# Editing a nanobody against a small, acid-soluble spore protein

Our target is an alpha/beta-type small, acid-soluble spore protein from Bacillota, or possibly one domain of it: MPKNAKSPSGKGKQKKPKELTPLDRLKLEIAKELGLAEKIASAGWAELTAAESGRLGGVLNRRLKELQLAIGPKGTLIPTAKS

Our starting binder is this nanobody: QVQLVESGGGLVQAGDSLRLSCAASGRASSNDADGWFRQALGKEREFVAVINYSGTLIYYTDSVKGRFTISRDNAKNTVYLQMNSLKPEDTAVYYCARWRLPVSSSGGKRTGRTYWGQGTQVTVSS

Co-folded model of the target and the binder:
């Protein structure tokens, strides 16, 4: 996932902890299901292989479809149908 | 056309519980999802919880997991949000929403619209 996987963790933020978006949290839940959570925590998103990234992306897309959620601005989760 | 009306909001103390209800006037369809969103003063509306028609798929935003429970009663055409262990950070206007998958198996035009309630205020004082 090229989103902010390579983004400098903690970049630009100050004394506050890094703020995860709702999308980021969903991705981490999926990563845990796939056995990737420790790798991401220690080595970062950029260290996922193409196969690992593809699996995570595929599960994410399927999960969003099942939940009828779409990705909104700034990593928010919104309904799949227009307002 | 669907009309959604939230109720159950109010002013409570931290640690209290509230139960929100979302009564719908239109029939639910097996393709419907129902959810709760909230908007605190000065912030964007954020996702809280979603439940599918059958109640078999449920997801919560991380900050409410373990404290909030979404449920539905299709016979009453009502969706609920049980909010336990409330915190000041939960203070917001809570909106229920209903939306339908925008897919047709026949390849026809998609139909998809989100219906929103008017909102109910939840205020949690410390």
């Amino acid at each position: 996932m090229p989103k902010n996987a390579k983004s400098p963790s903690g970049k630009g933020k100050q004394k506050k902890p890094k703020e995860l978006t709702p999308l980021d949290r969903l991705k981490l839940e999926i990563a845990k299901e796939l056995g990737l959570a420790e790798k991401i925590a220690s080595a970062g998103w950029a260290e996922l292989t193409a196969a690992e990234s593809g699996r995570l992306g595929g599960v994410l897309n399927r999960r969003l479809k099942e939940l009828q959620l779409a990705i909104g601005p700034k990593g928010t989760l919104i309904p799949t149908a227009k307002s | 056309q669907v009309q959604l009306v939230e109720s159950g909001g109010g002013l409570v103390q931290a640690g209290d519980s509230l139960r929100l209800s979302c009564a719908a006037s239109g029939r639910a369809s097996s393709n419907d999802a129902d959810g709760w969103f909230r908007q605190a003063l000065g912030k964007e509306r954020e996702f809280v919880a979603v439940i599918n028609y059958s109640g078999t798929l449920i997801y919560y935003t991380d900050s409410v997991k373990g404290r909030f429970t979404i449920s539905r009663d299709n016979a009453k055409n009502t969706v609920y949000l049980q909010m336990n262990s409330l915190k000041p950070e939960d203070t917001a206007v809570y909106y229920c929403a209903r939306w339908r998958l925008p897919v047709s198996s026949s390849g026809g035009k998609r139909t998809g619209r989100t219906y929103w309630g008017q909102g109910t205020q939840v205020t949690v004082s410390s």

Let's look at the site. On one side, the target's helices present Arg25, Leu26, Glu29, Glu66 and Leu67 to the nanobody's CDR2 and nearby framework. On the other, the target's Gln68 and the strands and loops leading to its C-terminus meet CDR1, CDR3 and more framework. We number residues sequentially along each chain, without an antibody numbering scheme.

Every structure and outcome here is a computed prediction, with no laboratory measurement behind it. Each round edits the nanobody and compares it with the current lead, the best design so far.

## Round 1: A33N

We begin with A33N in CDR1, where the alanine's methyl group rests against the target's Gln68. The predicted effect is strongly negative. Asn33 forms a hydrogen bond to Gln68, and the binder's Leu57 and Trp99 gain contacts around the target's Leu67. But the binder's Asn31 loses its backbone hydrogen bond to Gln68, and its Asp62 loses a salt bridge to the target's Arg25. Replacing the methyl probably disturbs how the nanobody sits.

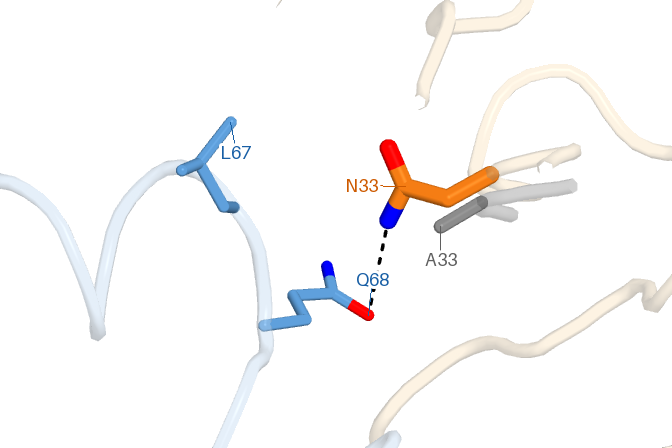
A33N beside the target's Leu67 and Gln68, with the old side chain gray, the new one orange and target residues blue. In every panel, a dashed line is a polar contact in that particular model; the text goes by what most predictions agree on, which may be fewer bonds.

## Round 2: Y59L and R113S

Next come Y59L and R113S. In CDR2, Tyr59 lies against the target's Leu26, Glu29 and Leu67 and hydrogen-bonds to Glu29; in CDR3, Arg113 only grazes the target's Ala81 and Lys82. The pair scores far below the current lead, and the complex cannot be modelled reliably. Leucine lacks tyrosine's ring and hydroxyl, which may matter, but either edit could be responsible.

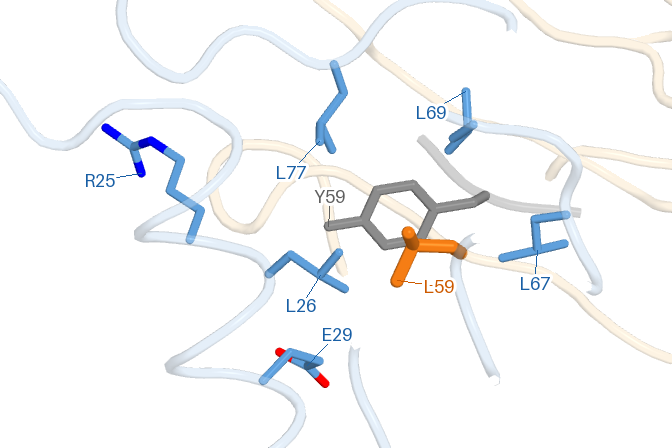
Y59L with the target's Leu26, Glu29, Leu67 and their neighbours.

## Round 3: T114Q

T114Q changes a CDR3 threonine that touches the target's Pro79 and hydrogen-bonds to the backbone of Ala81 and Lys82. The variant is predicted to bind much more weakly, with no dependable placement on the target. Threonine holds its hydroxyl close to the main chain, and a longer side chain probably cannot reproduce that short-range geometry.

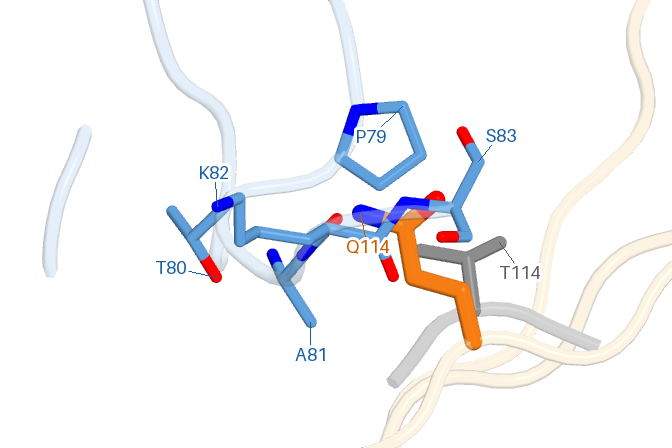
T114Q, overlaid on the earlier pose, near the target's Pro79 to Ser83.

## Round 4: Y59W and L101F

Now we try Y59W with L101F. Tyr59 spans the target's Leu26, Glu29 and Leu67, while Leu101 in CDR3 leans on the target's Gln68. Together they are predicted to weaken binding sharply, and the binding mode becomes uncertain. Both add aromatic bulk, so crowding is plausible at either position.

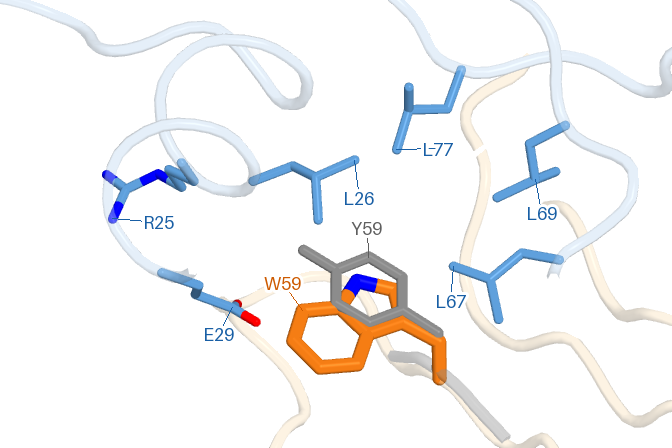
Y59W, overlaid on the earlier pose, among the target's Leu26, Glu29 and Leu67.

## Round 5: A33S and S106P

A33S alters the contact with the target's Gln68, and S106P changes a CDR3 residue with no lasting target contact. This design scores far below the current lead. Ser33 touches and hydrogen-bonds to Gln68, Pro106 stays clear, and the binder's Thr114 loses a hydrogen bond to the backbone of the target's Lys82. The cost could come from the added hydroxyl or from proline reshaping CDR3.

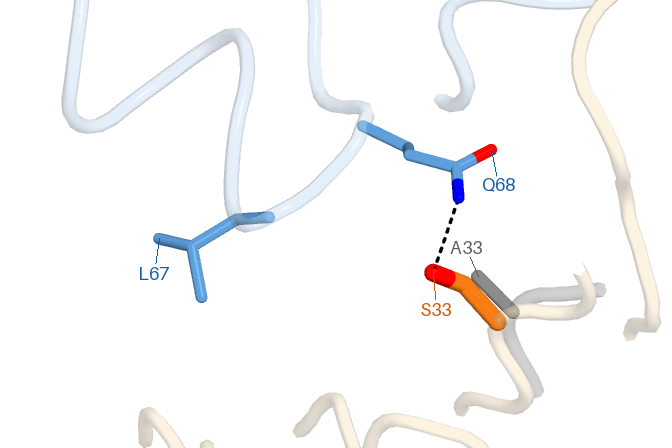
A33S next to the target's Leu67 and Gln68.

## Round 6: Y59R

Y59R comes alone, replacing the tyrosine that covers the target's Leu26 and Leu67 and hydrogen-bonds to Glu29. The predicted effect is strongly negative, and no trustworthy arrangement emerges. Arginine complements glutamate in charge, but a flexible, charged chain is probably a poor substitute for a ring beside those leucines.

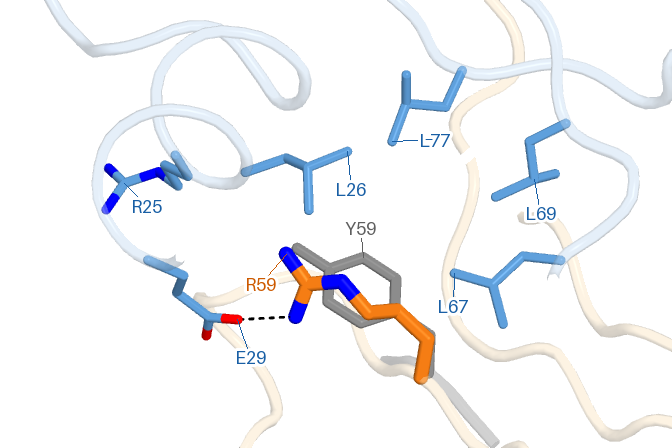
Y59R facing the target's Leu26, Glu29 and Leu67.

## Round 7: L101I and G112E

L101I and G112E both fall in CDR3. Leu101 contacts the target's Gln68, and Gly112 brushes its Ala81 and Lys82. The variant is predicted to bind far more weakly, leaving no reliable interface to inspect. Earlier branching at 101 or reduced backbone freedom at 112 might be responsible; we cannot separate them.

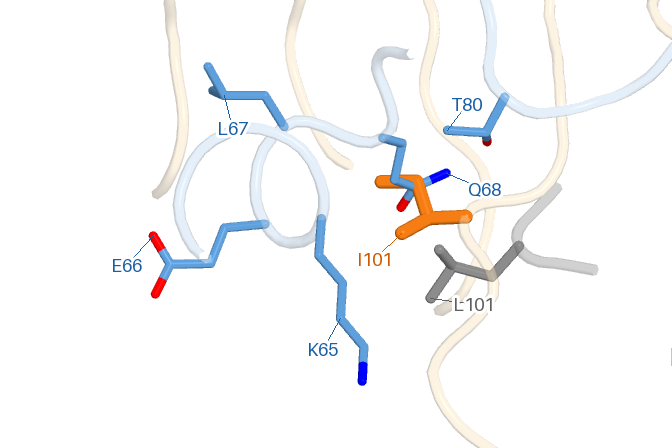
L101I, overlaid on the earlier pose, near the target's Lys65 to Gln68 and Thr80.

## Round 8: I58L

I58L moves a methyl branch in CDR2, on a residue with no steady hold on the target. The edit is predicted to strengthen binding, and this becomes the current lead. Leu58 makes only a glancing contact with the target's Leu67, too little to explain the gain. An indirect effect on neighbouring Tyr59 is conceivable.

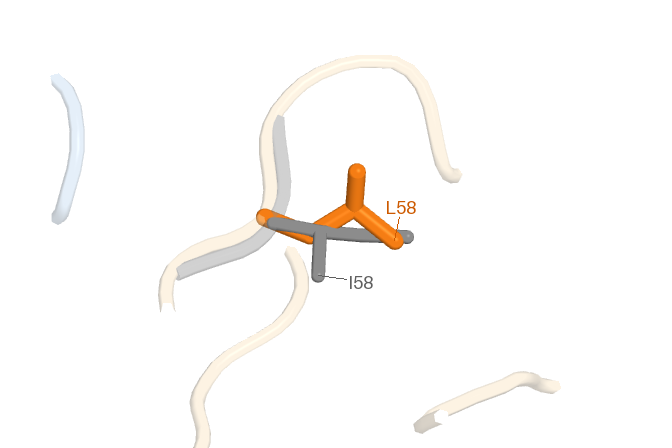
I58L, with no target residue near enough to draw.

## Round 9: T114M

With Leu58 in place, we try T114M at the threonine that meets the target's Pro79 and the backbone of Ala81 and Lys82. It scores far below the current lead, without a credible docked structure. Methionine is long and has no hydroxyl. Taken with glutamine, this suggests the position needs a compact hydrogen-bonding group.

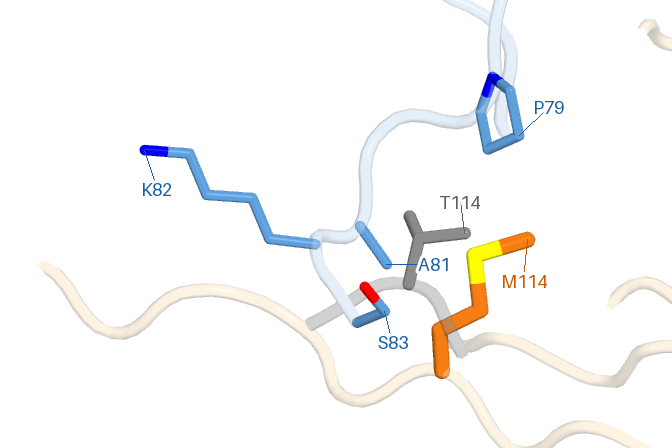
T114M beside the target's Pro79, Ala81, Lys82 and Ser83.

## Round 10: V50F and G112W

Here the edits are V50F and G112W. In the current lead, Val50 of CDR2 sits against the target's Leu67, and Gly112 forms a main-chain hydrogen bond with the target's Lys82. The predicted effect is strongly negative, and the nanobody's placement is unresolved. Either large ring could crowd a spot where the chains already meet closely.

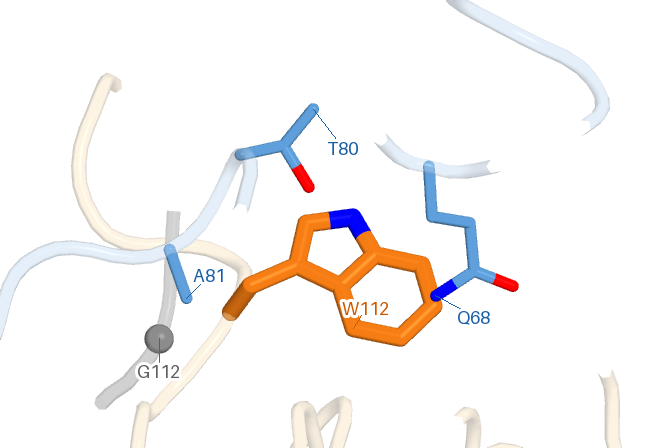
G112W, overlaid on the earlier pose, near the target's Gln68, Thr80 and Ala81.

## Round 11: L58I and L101K

L58I restores the original isoleucine at a position skimming the target's Leu67, and L101K replaces the leucine against the target's Gln68. This design is predicted to bind more tightly and becomes the current lead.

Lys101 keeps the Gln68 contact. Elsewhere in CDR3, Pro102 now touches the target's Thr80, and Arg110 hydrogen-bonds to that residue's backbone. Since the only difference from the starting design is L101K, we can credit lysine with the gain over the start. Its hydrocarbon stem can lie along Gln68 with the charge exposed to water, perhaps letting CDR3 settle closer to the target's tail.

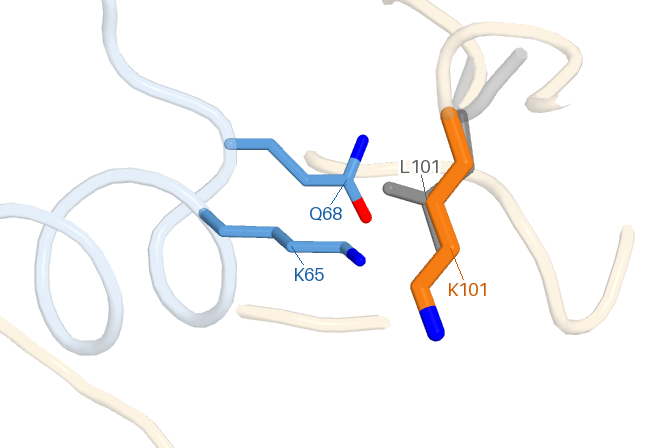
L101K with the target's Lys65 and Gln68.

## Round 12: Y59F and R113M

On the Lys101 background, we pair Y59F with R113M. Tyr59 hydrogen-bonds to the target's Glu29 between contacts with Leu26 and Leu67; Arg113 lightly touches the target's Ala81 and Lys82. The pair is predicted to weaken binding greatly.

Phe59 loses the hydrogen bond and Leu67, instead reaching the target's Pro22, Arg25 and Leu77. The framework gains contacts around the target's Glu19 to Pro22, while the binder's Ala33 leaves Gln68. The hydroxyl may therefore help fix the nanobody's position, although Met113, still marginal at the interface, could contribute.

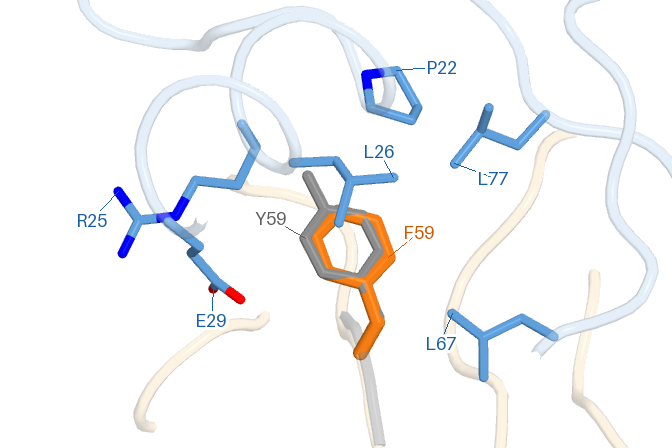
Y59F among the target's Pro22, Arg25, Leu26, Glu29, Leu67 and Leu77, with the old binder overlaid on the new pose.

## Round 13: A33T

A33T puts a branched, polar residue where alanine meets the target's Gln68. It scores far below the current lead. Thr33 still touches Gln68, but the binder's Pro102 and Arg110 both lose the target's Thr80. A change here seems to travel into CDR3 and loosen its hold on the tail.

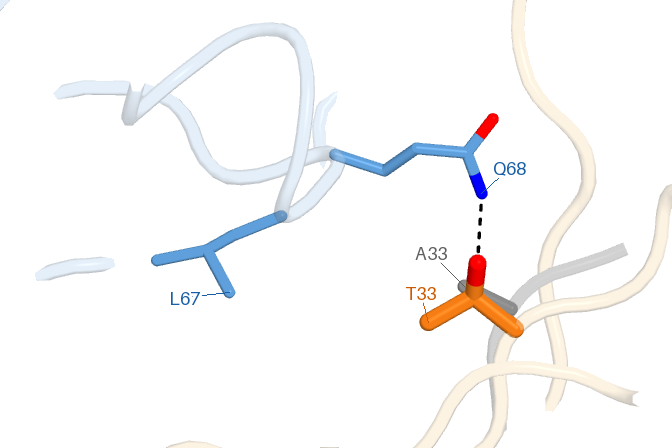
A33T alongside the target's Leu67 and Gln68.

## Round 14: W99Y and R110M

Next are W99Y and R110M, both in CDR3. Trp99 touches the target's Gln68, Pro79 and Ala81 and hydrogen-bonds to the Gln68 backbone. Arg110 hydrogen-bonds to the target's backbone from Pro79 to Ala81 and lies against Thr80 and Lys82. Binding is predicted to be much weaker, and no convincing complex forms. Tyrosine changes the ring's shape and methionine removes side-chain hydrogen-bond donors; either could be costly.

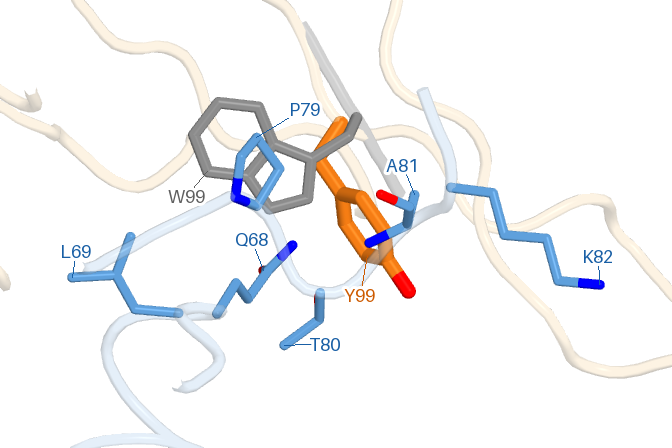
W99Y, overlaid on the earlier pose, with the target's Gln68, Leu69 and Pro79 to Lys82.

## Round 15: Y59E and G112N

Y59E replaces the ring against the target's Leu26, Glu29 and Leu67, and G112N replaces the glycine bonded to the backbone of the target's Lys82. The predicted effect is strongly negative, with the pose again in doubt. Glu59 would bring a negative charge toward Glu29, and Asn112 could restrict the loop, but neither is tested alone.

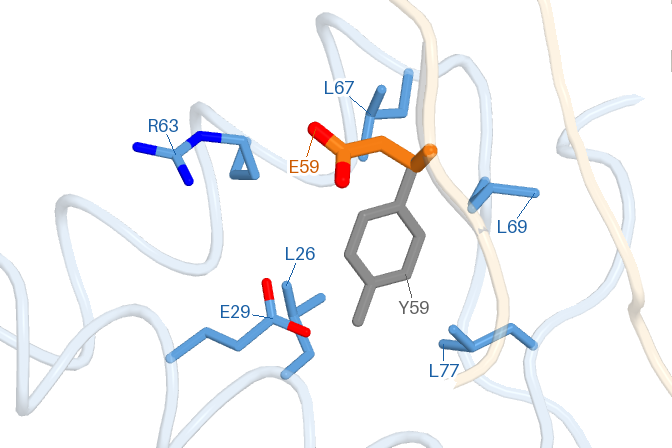
Y59E, overlaid on the earlier pose, near the target's Leu26, Glu29, Arg63 and Leu67.

## Round 16: A33L and I58L

Now A33L joins I58L. Ala33 contacts the target's Gln68, and Ile58 just reaches its Leu67. The design scores below the current lead. Leu33 touches both target residues, while Leu58 has no persistent contact. The binder's Leu57 and Trp99 gain contacts around Leu67, but its Val50 loses that leucine and its Asn31 loses the Gln68 hydrogen bond. This resembles the rearrangement with Asn33, pointing toward position 33, though Leu58 is not tested alone alongside Lys101.

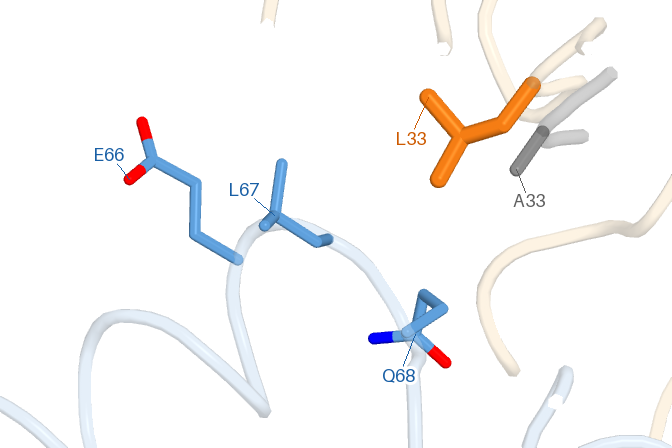
A33L against the target's Glu66, Leu67 and Gln68.

## Round 17: R113Q

R113Q removes a positive charge from a residue at the fringe of the target's Ala81 and Lys82. The variant is predicted to bind more weakly. Gln113 makes the same faint contacts, yet the binder's Arg110 loses its grip on the target's Thr80 and its hydrogen bond to the Ala81 backbone. Arg113 may support the shape of CDR3.

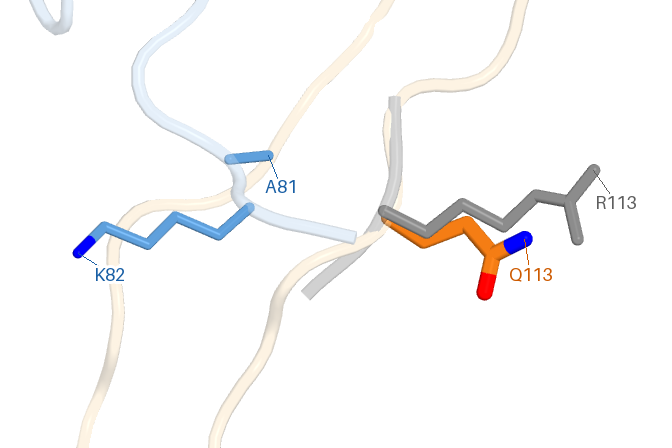
R113Q near the target's Ala81 and Lys82.

## Round 18: Y59R

We revisit Y59R, now with Lys101 present and Tyr59 still engaging the target's Leu26, Glu29 and Leu67. It scores far below the current lead. This time we can see Arg59 touching both leucines and forming a salt bridge with Glu29. Even that charge pair apparently cannot replace tyrosine's rigid ring and hydroxyl.

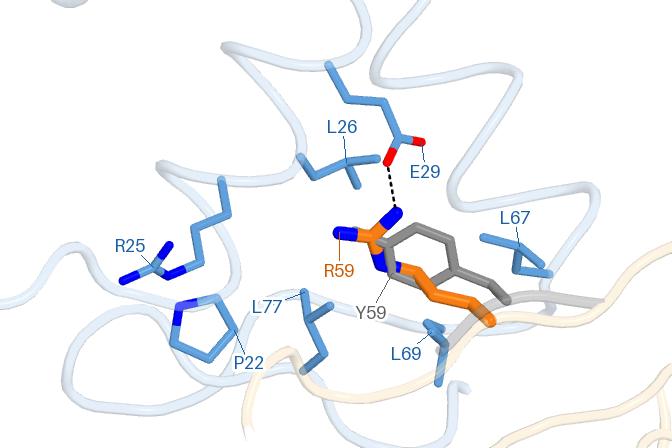
Y59R amid the target's Arg25, Leu26, Glu29, Leu67 and surrounding residues.

## Round 19: D32Y

D32Y changes a CDR1 aspartate that only skims the target's Gln68. Predicted binding is essentially unchanged, and we keep the current lead. Tyr32 is just as peripheral, although the binder's Asn31 loses its backbone hydrogen bond to Gln68. That bond alone appears not to be decisive.

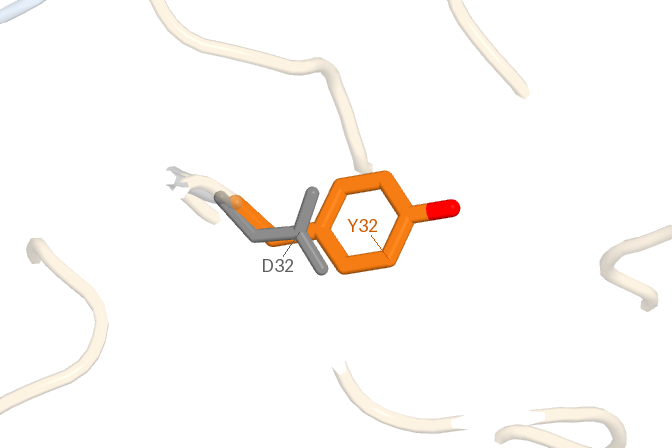
D32Y, with no target residue close enough to appear.

## What this target wants from a binder

Our best design comes from round 11. It differs from the start only by L101K, is predicted to bind more tightly, and has a confidently modelled interface: QVQLVESGGGLVQAGDSLRLSCAASGRASSNDADGWFRQALGKEREFVAVINYSGTLIYYTDSVKGRFTISRDNAKNTVYLQMNSLKPEDTAVYYCARWRKPVSSSGGKRTGRTYWGQGTQVTVSS

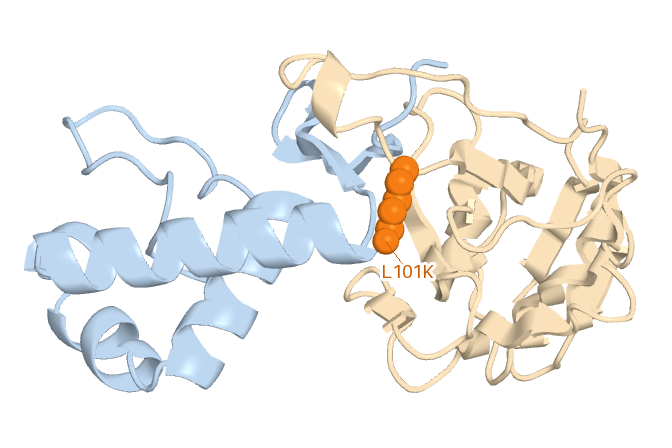
The final complex, with the target pale blue, the binder pale orange and the changed side chain as orange spheres.

At the target's helices, the predictions favor tyrosine at binder position 59, combining a ring for Leu26 and Leu67 with a hydroxyl for Glu29. The binder's Val50 and Leu57 add packing, while its Asp62 and Lys65 pair with the target's Arg25 and Glu29.

Around the target's Gln68, they favor a small, nonpolar alanine at 33 and lysine at 101, beside Trp99, which bridges Gln68 and the tail. Along that tail, they favor backbone hydrogen bonds from the binder's Arg110, Gly112 and compact Thr114, with Arg113 apparently supporting the loop. Framework aromatics Phe37, Phe47 and Trp116 cover the target's Leu69, Leu77 and Pro79. We should hold some of this loosely: the framework is never edited, and positions 50, 99, 110 and 112 change only in pairs.

The predictions argue against larger or polar residues at 33, long side chains at 114, and trading Tyr59 for a charge. Above all, they warn against judging an edit by one new hydrogen bond or salt bridge, since designs that gain one can still score far lower.